# Antibody substitutions at the surface of an ABM domain

The target was an ABM domain-containing protein from Actinomycetes.

Target sequence: MRYLAQAIHYPKPEHRDDLIAAMGRMRAASAAVDGLEEIGGFEDADAGRLVAISVWSSLEAFQAGMAQLGAAIADVPFDEWERQKGSMQVFPQVA

Starting antibody Fv: VH: QVQLVQSGAEVKKPGASVKVSCKASGYNVSYYLINWMRQAPGQGLEWMGWIDFDDGETTYADKFQGRVTFTLDTSISTAYMELSRLRSDDTAVYYCARSQNWFLPTVLPYWGQGTLVTVSS VL: DVVMTQSPLSLPVTLGQPASISCRSSQSLGSYGSSAYLHWYLQKPGQSPQLLIYLTSNRASGVPDRFSGSGSGTDFTLKISRVEAEDVGVYYCMQALTLPHTFGQGTKLEIK

All structures and binding effects described here came from calculation, not experiment.

## Heavy-chain CDR-H3 and CDR-H1

The first mutant, heavy-chain Phe103→Tyr (numbered sequentially along each chain), was predicted to be neutral. Phenylalanine had rested against target Phe62 and Met88, whereas tyrosine lay against target Met66 and Met88. Exchanging one nonpolar neighbor for another was apparently an even trade. The starting design remained the parent, the best design so far and the basis for the next comparison.

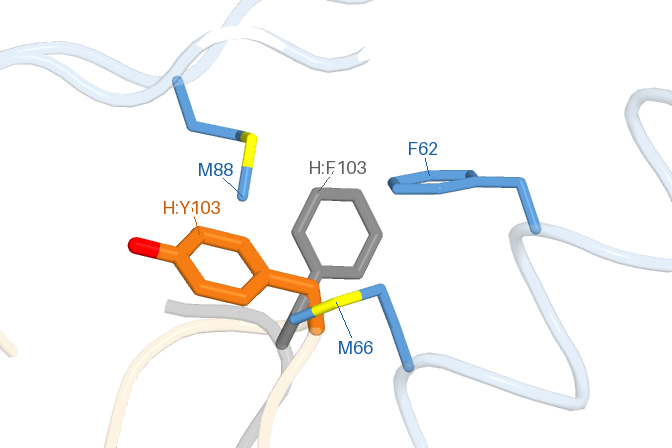
Heavy-chain Phe103→Tyr, with the old side chain in gray, the new one in orange, and target Phe62, Met66 and Met88 in blue. Only one of the repeated predictions is pictured each time, with dashes for its possible hydrogen bonds; the text goes by what most predictions agree on, which may be fewer bonds.

Heavy-chain Tyr31→Phe was disfavored by the calculation. The tyrosine had nestled among target Phe78, Asp79, Glu82 and Lys85, hydrogen-bonding to Glu82 and to the backbone of Gln84 and Lys85. Phenylalanine preserved the packing but made none of those bonds. Since the two residues differ only by a hydroxyl, that group's bonding probably accounted for the difference.

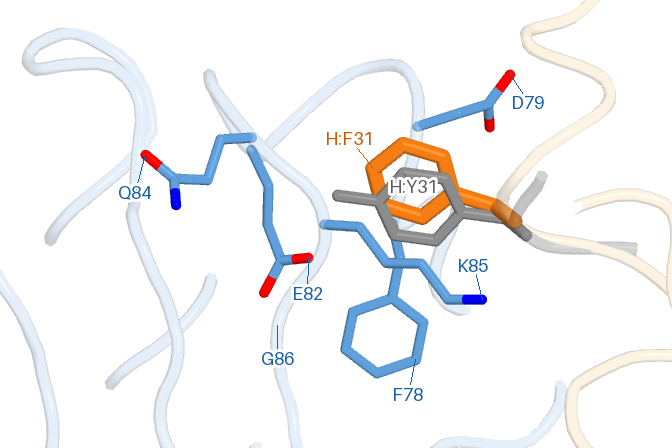
Heavy-chain Tyr31→Phe beside target Phe78, Asp79, Glu82, Gln84 and Lys85.

With heavy-chain Tyr31→Ile + Tyr32→Lys + Pro105→Leu, predicted binding was far weaker. In the parent, heavy-chain Tyr31 supplied its hydrogen-bond network, Tyr32 bonded to target Asp79, and Pro105 lay against target Gly70 and Ala74. The mutant could not be placed reliably, so its contacts were unknown and the loss could not be assigned to any one substitution.

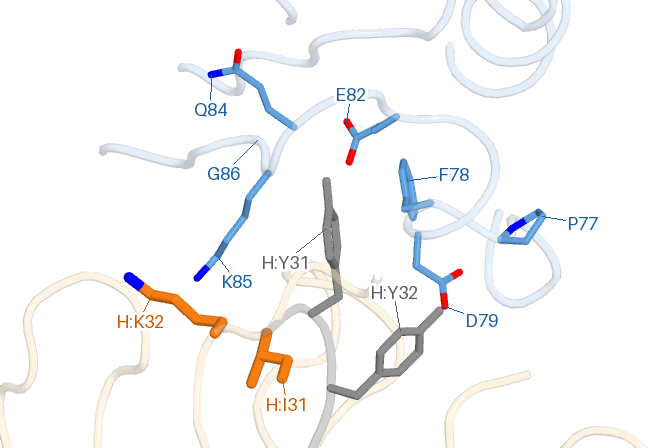
Heavy-chain Tyr31→Ile + Tyr32→Lys near target Phe78, Asp79, Glu82 and Lys85.

Heavy-chain Trp102→Leu was predicted to be beneficial, and this mutant became the parent. Tryptophan had contacted Ala7, His9 and Met88 on the target's strands, while leucine found no stable partner. Elsewhere, heavy-chain Asn28 gained packing against target Asp79. These contacts did not readily explain the gain, although the bulky indole may have fitted poorly despite touching more of the target.

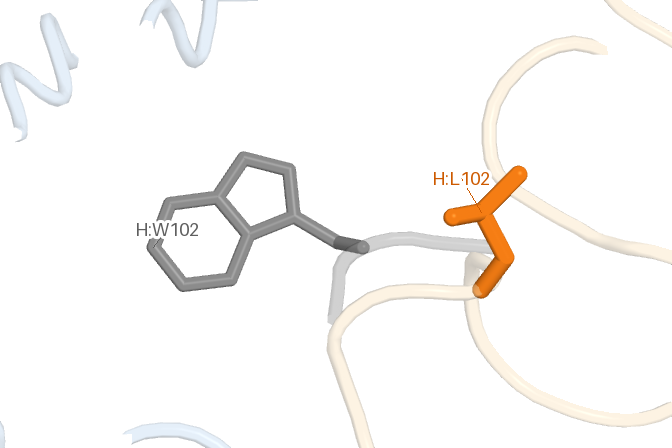
Heavy-chain Trp102→Leu, with the old binder overlaid on the new pose and no target residue near enough to draw.

## The light chain and neighboring heavy-chain loops

The combination of heavy-chain Pro105→Lys + light-chain Ser35→Lys + light-chain Tyr37→Leu was expected to hurt. Heavy-chain Lys105 lost the proline's contacts, and light-chain Leu37 only grazed target Ala67, whose backbone the tyrosine had hydrogen-bonded. The antibody also shifted, separating heavy-chain Tyr32 from target Asp79. A new backbone hydrogen bond from light-chain Lys35 to target Gln68 and extra CDR-H3 packing apparently did not compensate.

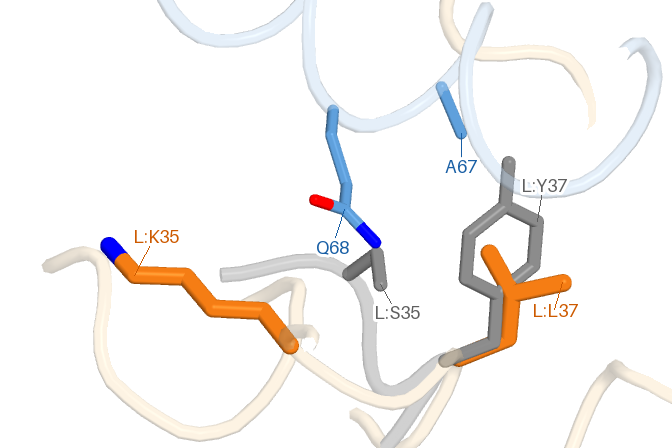
Light-chain Tyr37→Leu + Ser35→Lys near target Ala67 and Gln68, with the old binder overlaid on the new pose.

The calculation strongly disfavored heavy-chain Tyr31→Phe + light-chain Ser34→Gly + light-chain Leu97→Phe. Neither light-chain position had made a persistent target contact, and the mutant gave no trustworthy model of the complex. Removing the heavy-chain Tyr31 hydroxyl had been unfavorable alone and plausibly contributed again, but its share could not be separated.

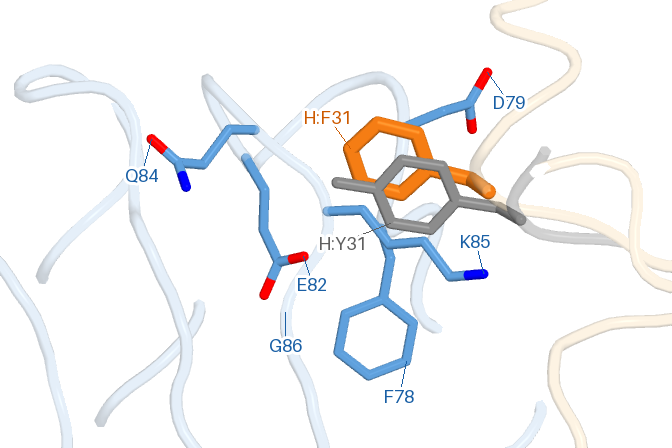
Heavy-chain Tyr31→Phe with target Phe78, Asp79, Glu82, Gln84 and Lys85.

Light-chain Tyr54→His, a framework substitution, was predicted to be highly deleterious. Tyrosine had merely brushed target Asp75, and histidine was similarly marginal against target Ala74. Heavy-chain Leu104 also lost contact with target Gly70. Such modest changes did not explain so large an effect; one possibility is that the tyrosine helped support CDR-H3.

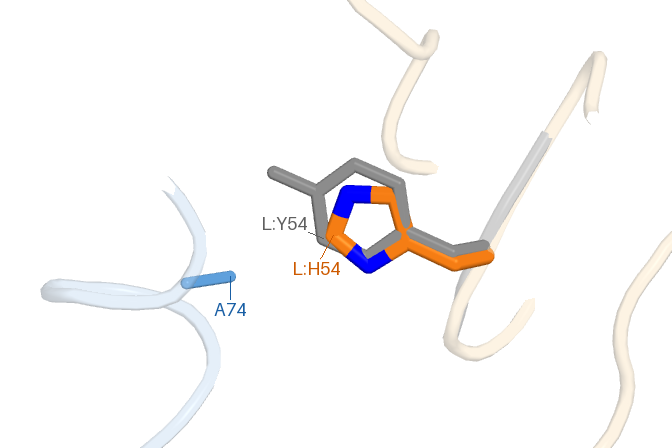
Light-chain Tyr54→His near target Ala74, with the old binder overlaid on the new pose.

Heavy-chain Tyr31→Ser + heavy-chain Asp54→Gln + light-chain Tyr37→Trp gave much weaker predicted binding. Together they removed the heavy-chain Tyr31 ring, the charge that paired heavy-chain Asp54 with target Lys85, and the light-chain tyrosine that bonded to the backbone of target Ala67. The resulting pose was too uncertain to show what, if anything, replaced those interactions.

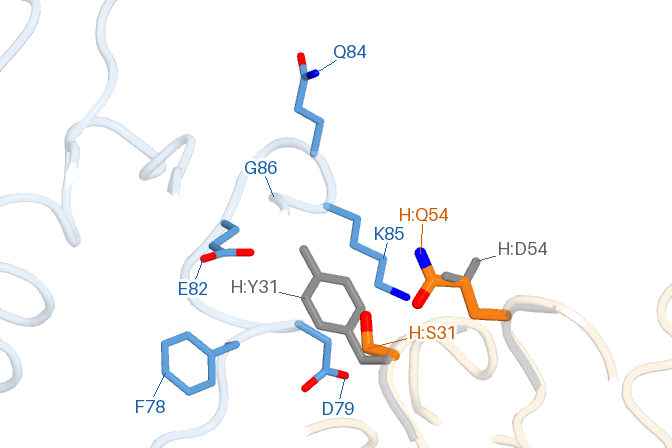
Heavy-chain Tyr31→Ser + Asp54→Gln, overlaid on the parent's pose near target Phe78, Asp79, Glu82 and Lys85.

The mutant carrying heavy-chain Thr106→Ser + light-chain Ser31→Tyr + light-chain Ser35→Lys was disfavored by the calculation. Light-chain position 31 exchanged contact with target Gln68 for Ala64, a helical turn away, and light-chain position 35 lost its faint touch on target Ala71. Heavy-chain position 106 had no lasting contact in either form. The larger side chains thus seemed to add little useful surface.

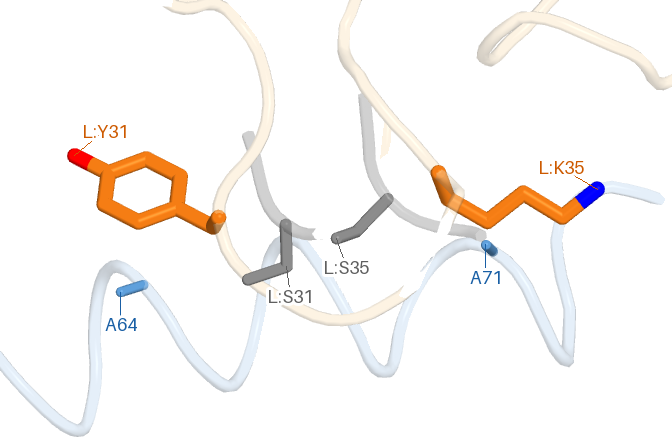
Light-chain Ser31→Tyr + Ser35→Lys near target Ala64 and Ala71, with the old binder overlaid on the new pose.

Predicted binding was weaker for heavy-chain Gln100→Val + light-chain Tyr37→Trp. The glutamine had hydrogen-bonded to the backbone of target Ala74 and Val76, which valine's nonpolar side chain cannot do. Tryptophan still leaned on target Ala67 but lacked the tyrosine's bond to its backbone. Either loss could have mattered, as could heavy-chain Pro105 parting from target Ala74.

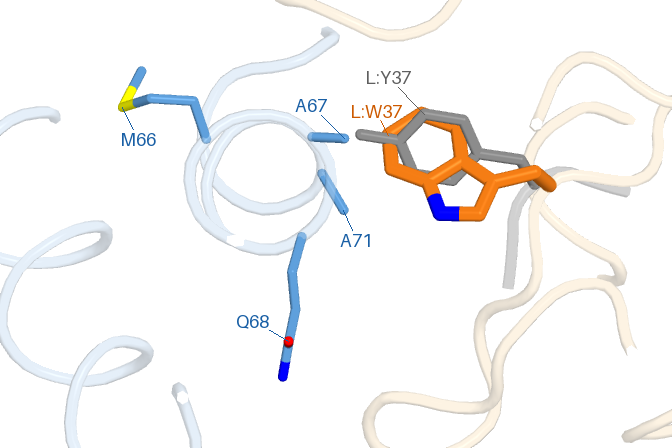
Light-chain Tyr37→Trp beside target Met66, Ala67, Gln68 and Ala71.

## The heavy-chain loops around target Phe78

Heavy-chain Tyr31→Asn was expected to hurt severely. No dependable bound arrangement emerged, so the new contacts could not be read. Asparagine can form hydrogen bonds, but it was probably too short to reproduce tyrosine's packing against target Phe78 while also reaching target Glu82 and the nearby backbone.

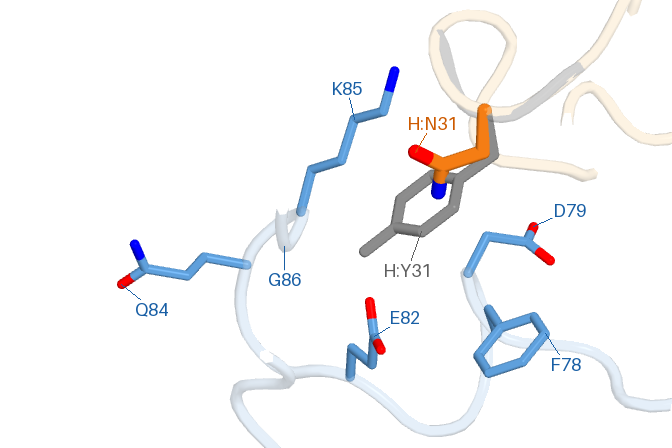
Heavy-chain Tyr31→Asn, overlaid on the parent's pose near target Phe78, Glu82, Gln84 and Lys85.

Heavy-chain Ser99→Asn + Leu102→Met + Phe103→Tyr was favored by the calculation and became the new parent. Asn99, like the serine before it, had no regular target contact. Met102 reached target His9, Phe78 and Met88, perhaps because an unbranched, flexible side chain could settle where leucine had not. Where Phe103 had contacted target Met88, Tyr103 hydrogen-bonded to target His9 and lay among His9, Met26, Met66, Ile73, Phe78 and Met88, a largely hydrophobic pocket.

The pose shifted as well. Heavy-chain Asn101 gained a hydrogen bond to the backbone of target Ile73, while heavy-chain Gln100 lost its bond to target Val76. No single substitution could be credited, and the earlier neutral result for heavy-chain Phe103→Tyr suggested that any benefit from it depended on its neighbors.

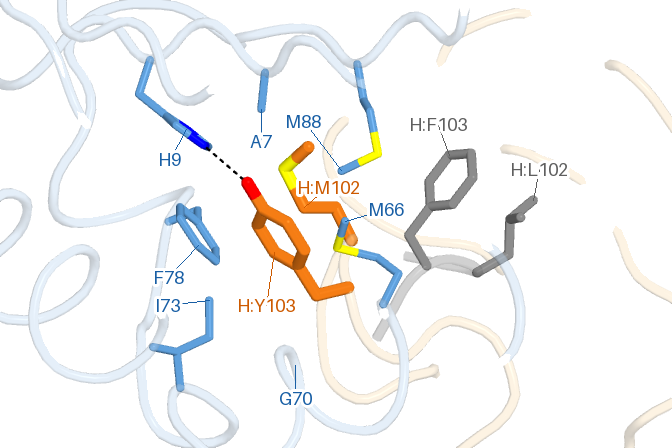
Heavy-chain Leu102→Met + Phe103→Tyr among target His9, Met66, Ile73, Phe78 and Met88.

In this parent, heavy-chain Tyr103→Leu was predicted to be deleterious. Leucine stayed against target Met66, Ile73 and Met88 and added Gly70, but it gave up Met26, Phe78 and the hydrogen bond to His9. Heavy-chain Asn101 also lost its bond to target Ile73. Given that phenylalanine and tyrosine had earlier been interchangeable, the pocket seemed to prefer an aromatic ring, with the hydroxyl's value less certain.

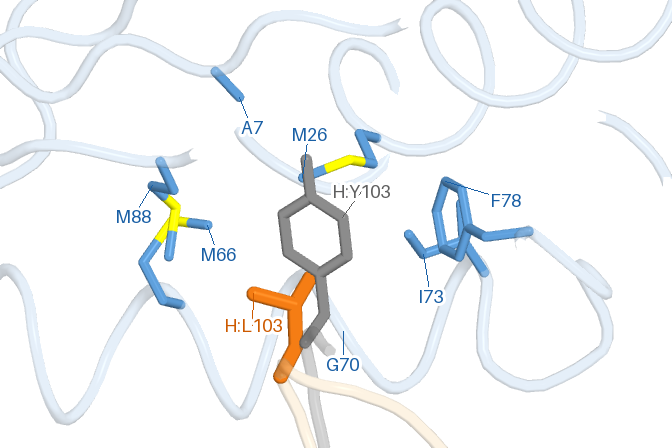
Heavy-chain Tyr103→Leu among target Met26, Met66, Gly70, Ile73, Phe78 and Met88.

For heavy-chain Tyr31→Lys, predicted binding was far weaker. Lysine hydrogen-bonded to the backbone of target Phe78 and Glu82, but the tyrosine's bonds to target Gln84 and Lys85 disappeared. So did the backbone hydrogen bond between heavy-chain Ser30 and target Lys85. A flexible, charged chain apparently could not stand in for a rigid ring with a well-placed hydroxyl, even beside acidic residues.

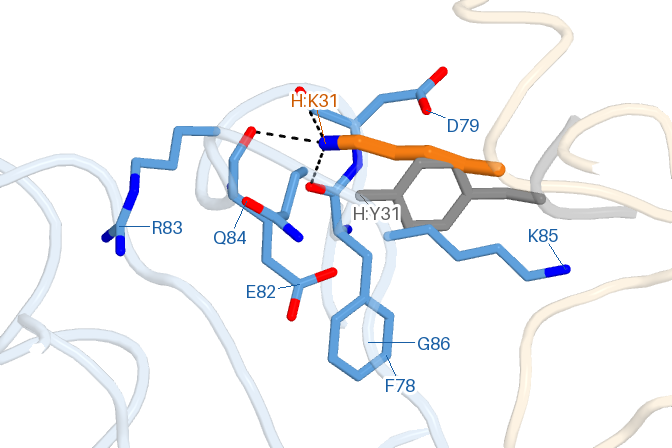
Heavy-chain Tyr31→Lys beside target Phe78, Asp79, Glu82, Gln84 and Lys85.

## Light-chain CDR-L2 and CDR-L3

Light-chain Thr56→Val + His101→Tyr was expected to help, and both substitutions passed into the parent. Neither position engaged the target consistently before or after, and light-chain Ser35 lost its contact with target Gln68. The contacts therefore left the gain unexplained. An indirect effect on loop shape or chain pairing was possible.

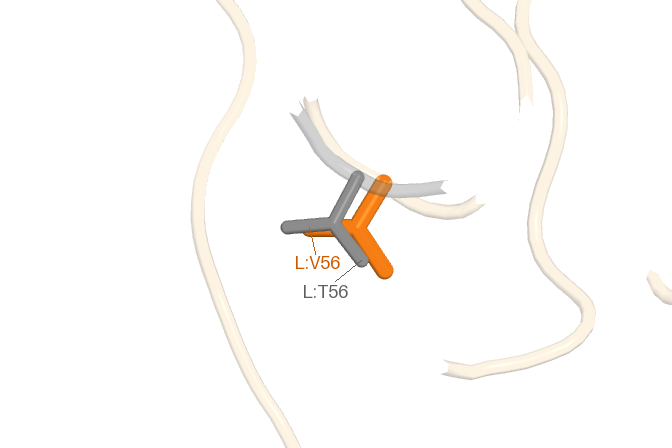
Light-chain Thr56→Val, with no target residue near enough to draw.

## CDR-H1 at target Asp79

Heavy-chain Tyr32→Lys was strongly disfavored by the calculation. Tyrosine had both lain against target Asp79 and hydrogen-bonded to it. Lysine formed a salt bridge there instead, as did heavy-chain Arg98. However, heavy-chain Asn28 lost its backbone bond to that aspartate, and heavy-chain Tyr31 lost its packing against it and its bond to target Gln84. The new charge pairs probably could not repay the disruption of the surrounding network.

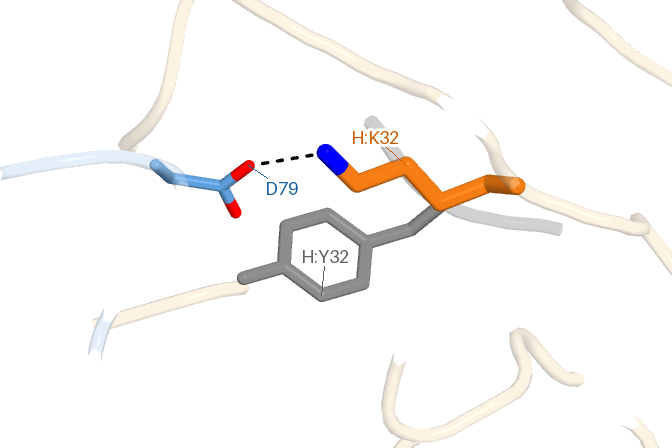
Heavy-chain Tyr32→Lys beside target Asp79.

## The interface as a whole

The best design overall carried heavy-chain Ser99→Asn + Trp102→Met + Phe103→Tyr and light-chain Thr56→Val + His101→Tyr. Its predicted binding was far stronger than that of the starting antibody, and its interface was modelled with confidence.

Final antibody Fv: VH: QVQLVQSGAEVKKPGASVKVSCKASGYNVSYYLINWMRQAPGQGLEWMGWIDFDDGETTYADKFQGRVTFTLDTSISTAYMELSRLRSDDTAVYYCARNQNMYLPTVLPYWGQGTLVTVSS VL: DVVMTQSPLSLPVTLGQPASISCRSSQSLGSYGSSAYLHWYLQKPGQSPQLLIYLVSNRASGVPDRFSGSGSGTDFTLKISRVEAEDVGVYYCMQALTLPYTFGQGTKLEIK

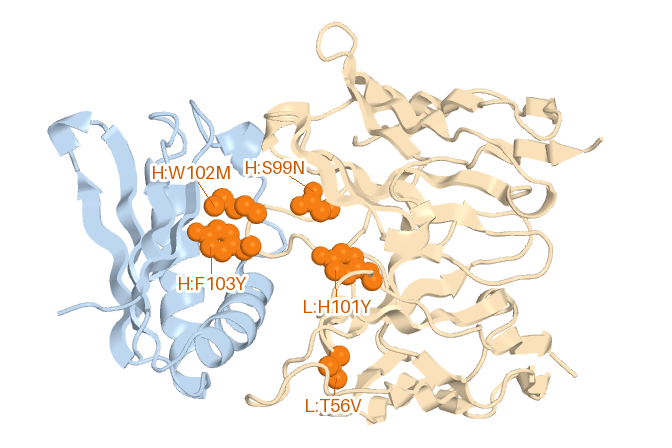
The whole final complex, with the target in pale blue, the antibody in pale orange, and side chains differing from the start as orange spheres.

Along the target stretch from Phe78 to Lys85, the predictions favored tyrosines that combined packing with hydrogen bonding. Heavy-chain Tyr31 appeared to need both its ring and its hydroxyl, and heavy-chain Tyr32 suited target Asp79 better than a positive charge did. At the pocket around target His9 and Met88, they favored an aromatic residue at heavy-chain 103 beside something slimmer than tryptophan at 102. The best combination tried was Met102 and Tyr103, together with Asn99.

On the light chain, the predictions favored keeping Tyr54 and adopting Val56 and Tyr101 as a pair. They also supported retaining the polar contacts of light-chain Tyr37 and heavy-chain Asp54 and Gln100, although these were changed only in combinations. The substitutions to avoid, by these calculations, were those that stripped a ring or hydroxyl from the CDR-H1 tyrosines, put leucine at heavy-chain 103, or traded an established hydrogen-bond network for a lysine near the target's acidic residues.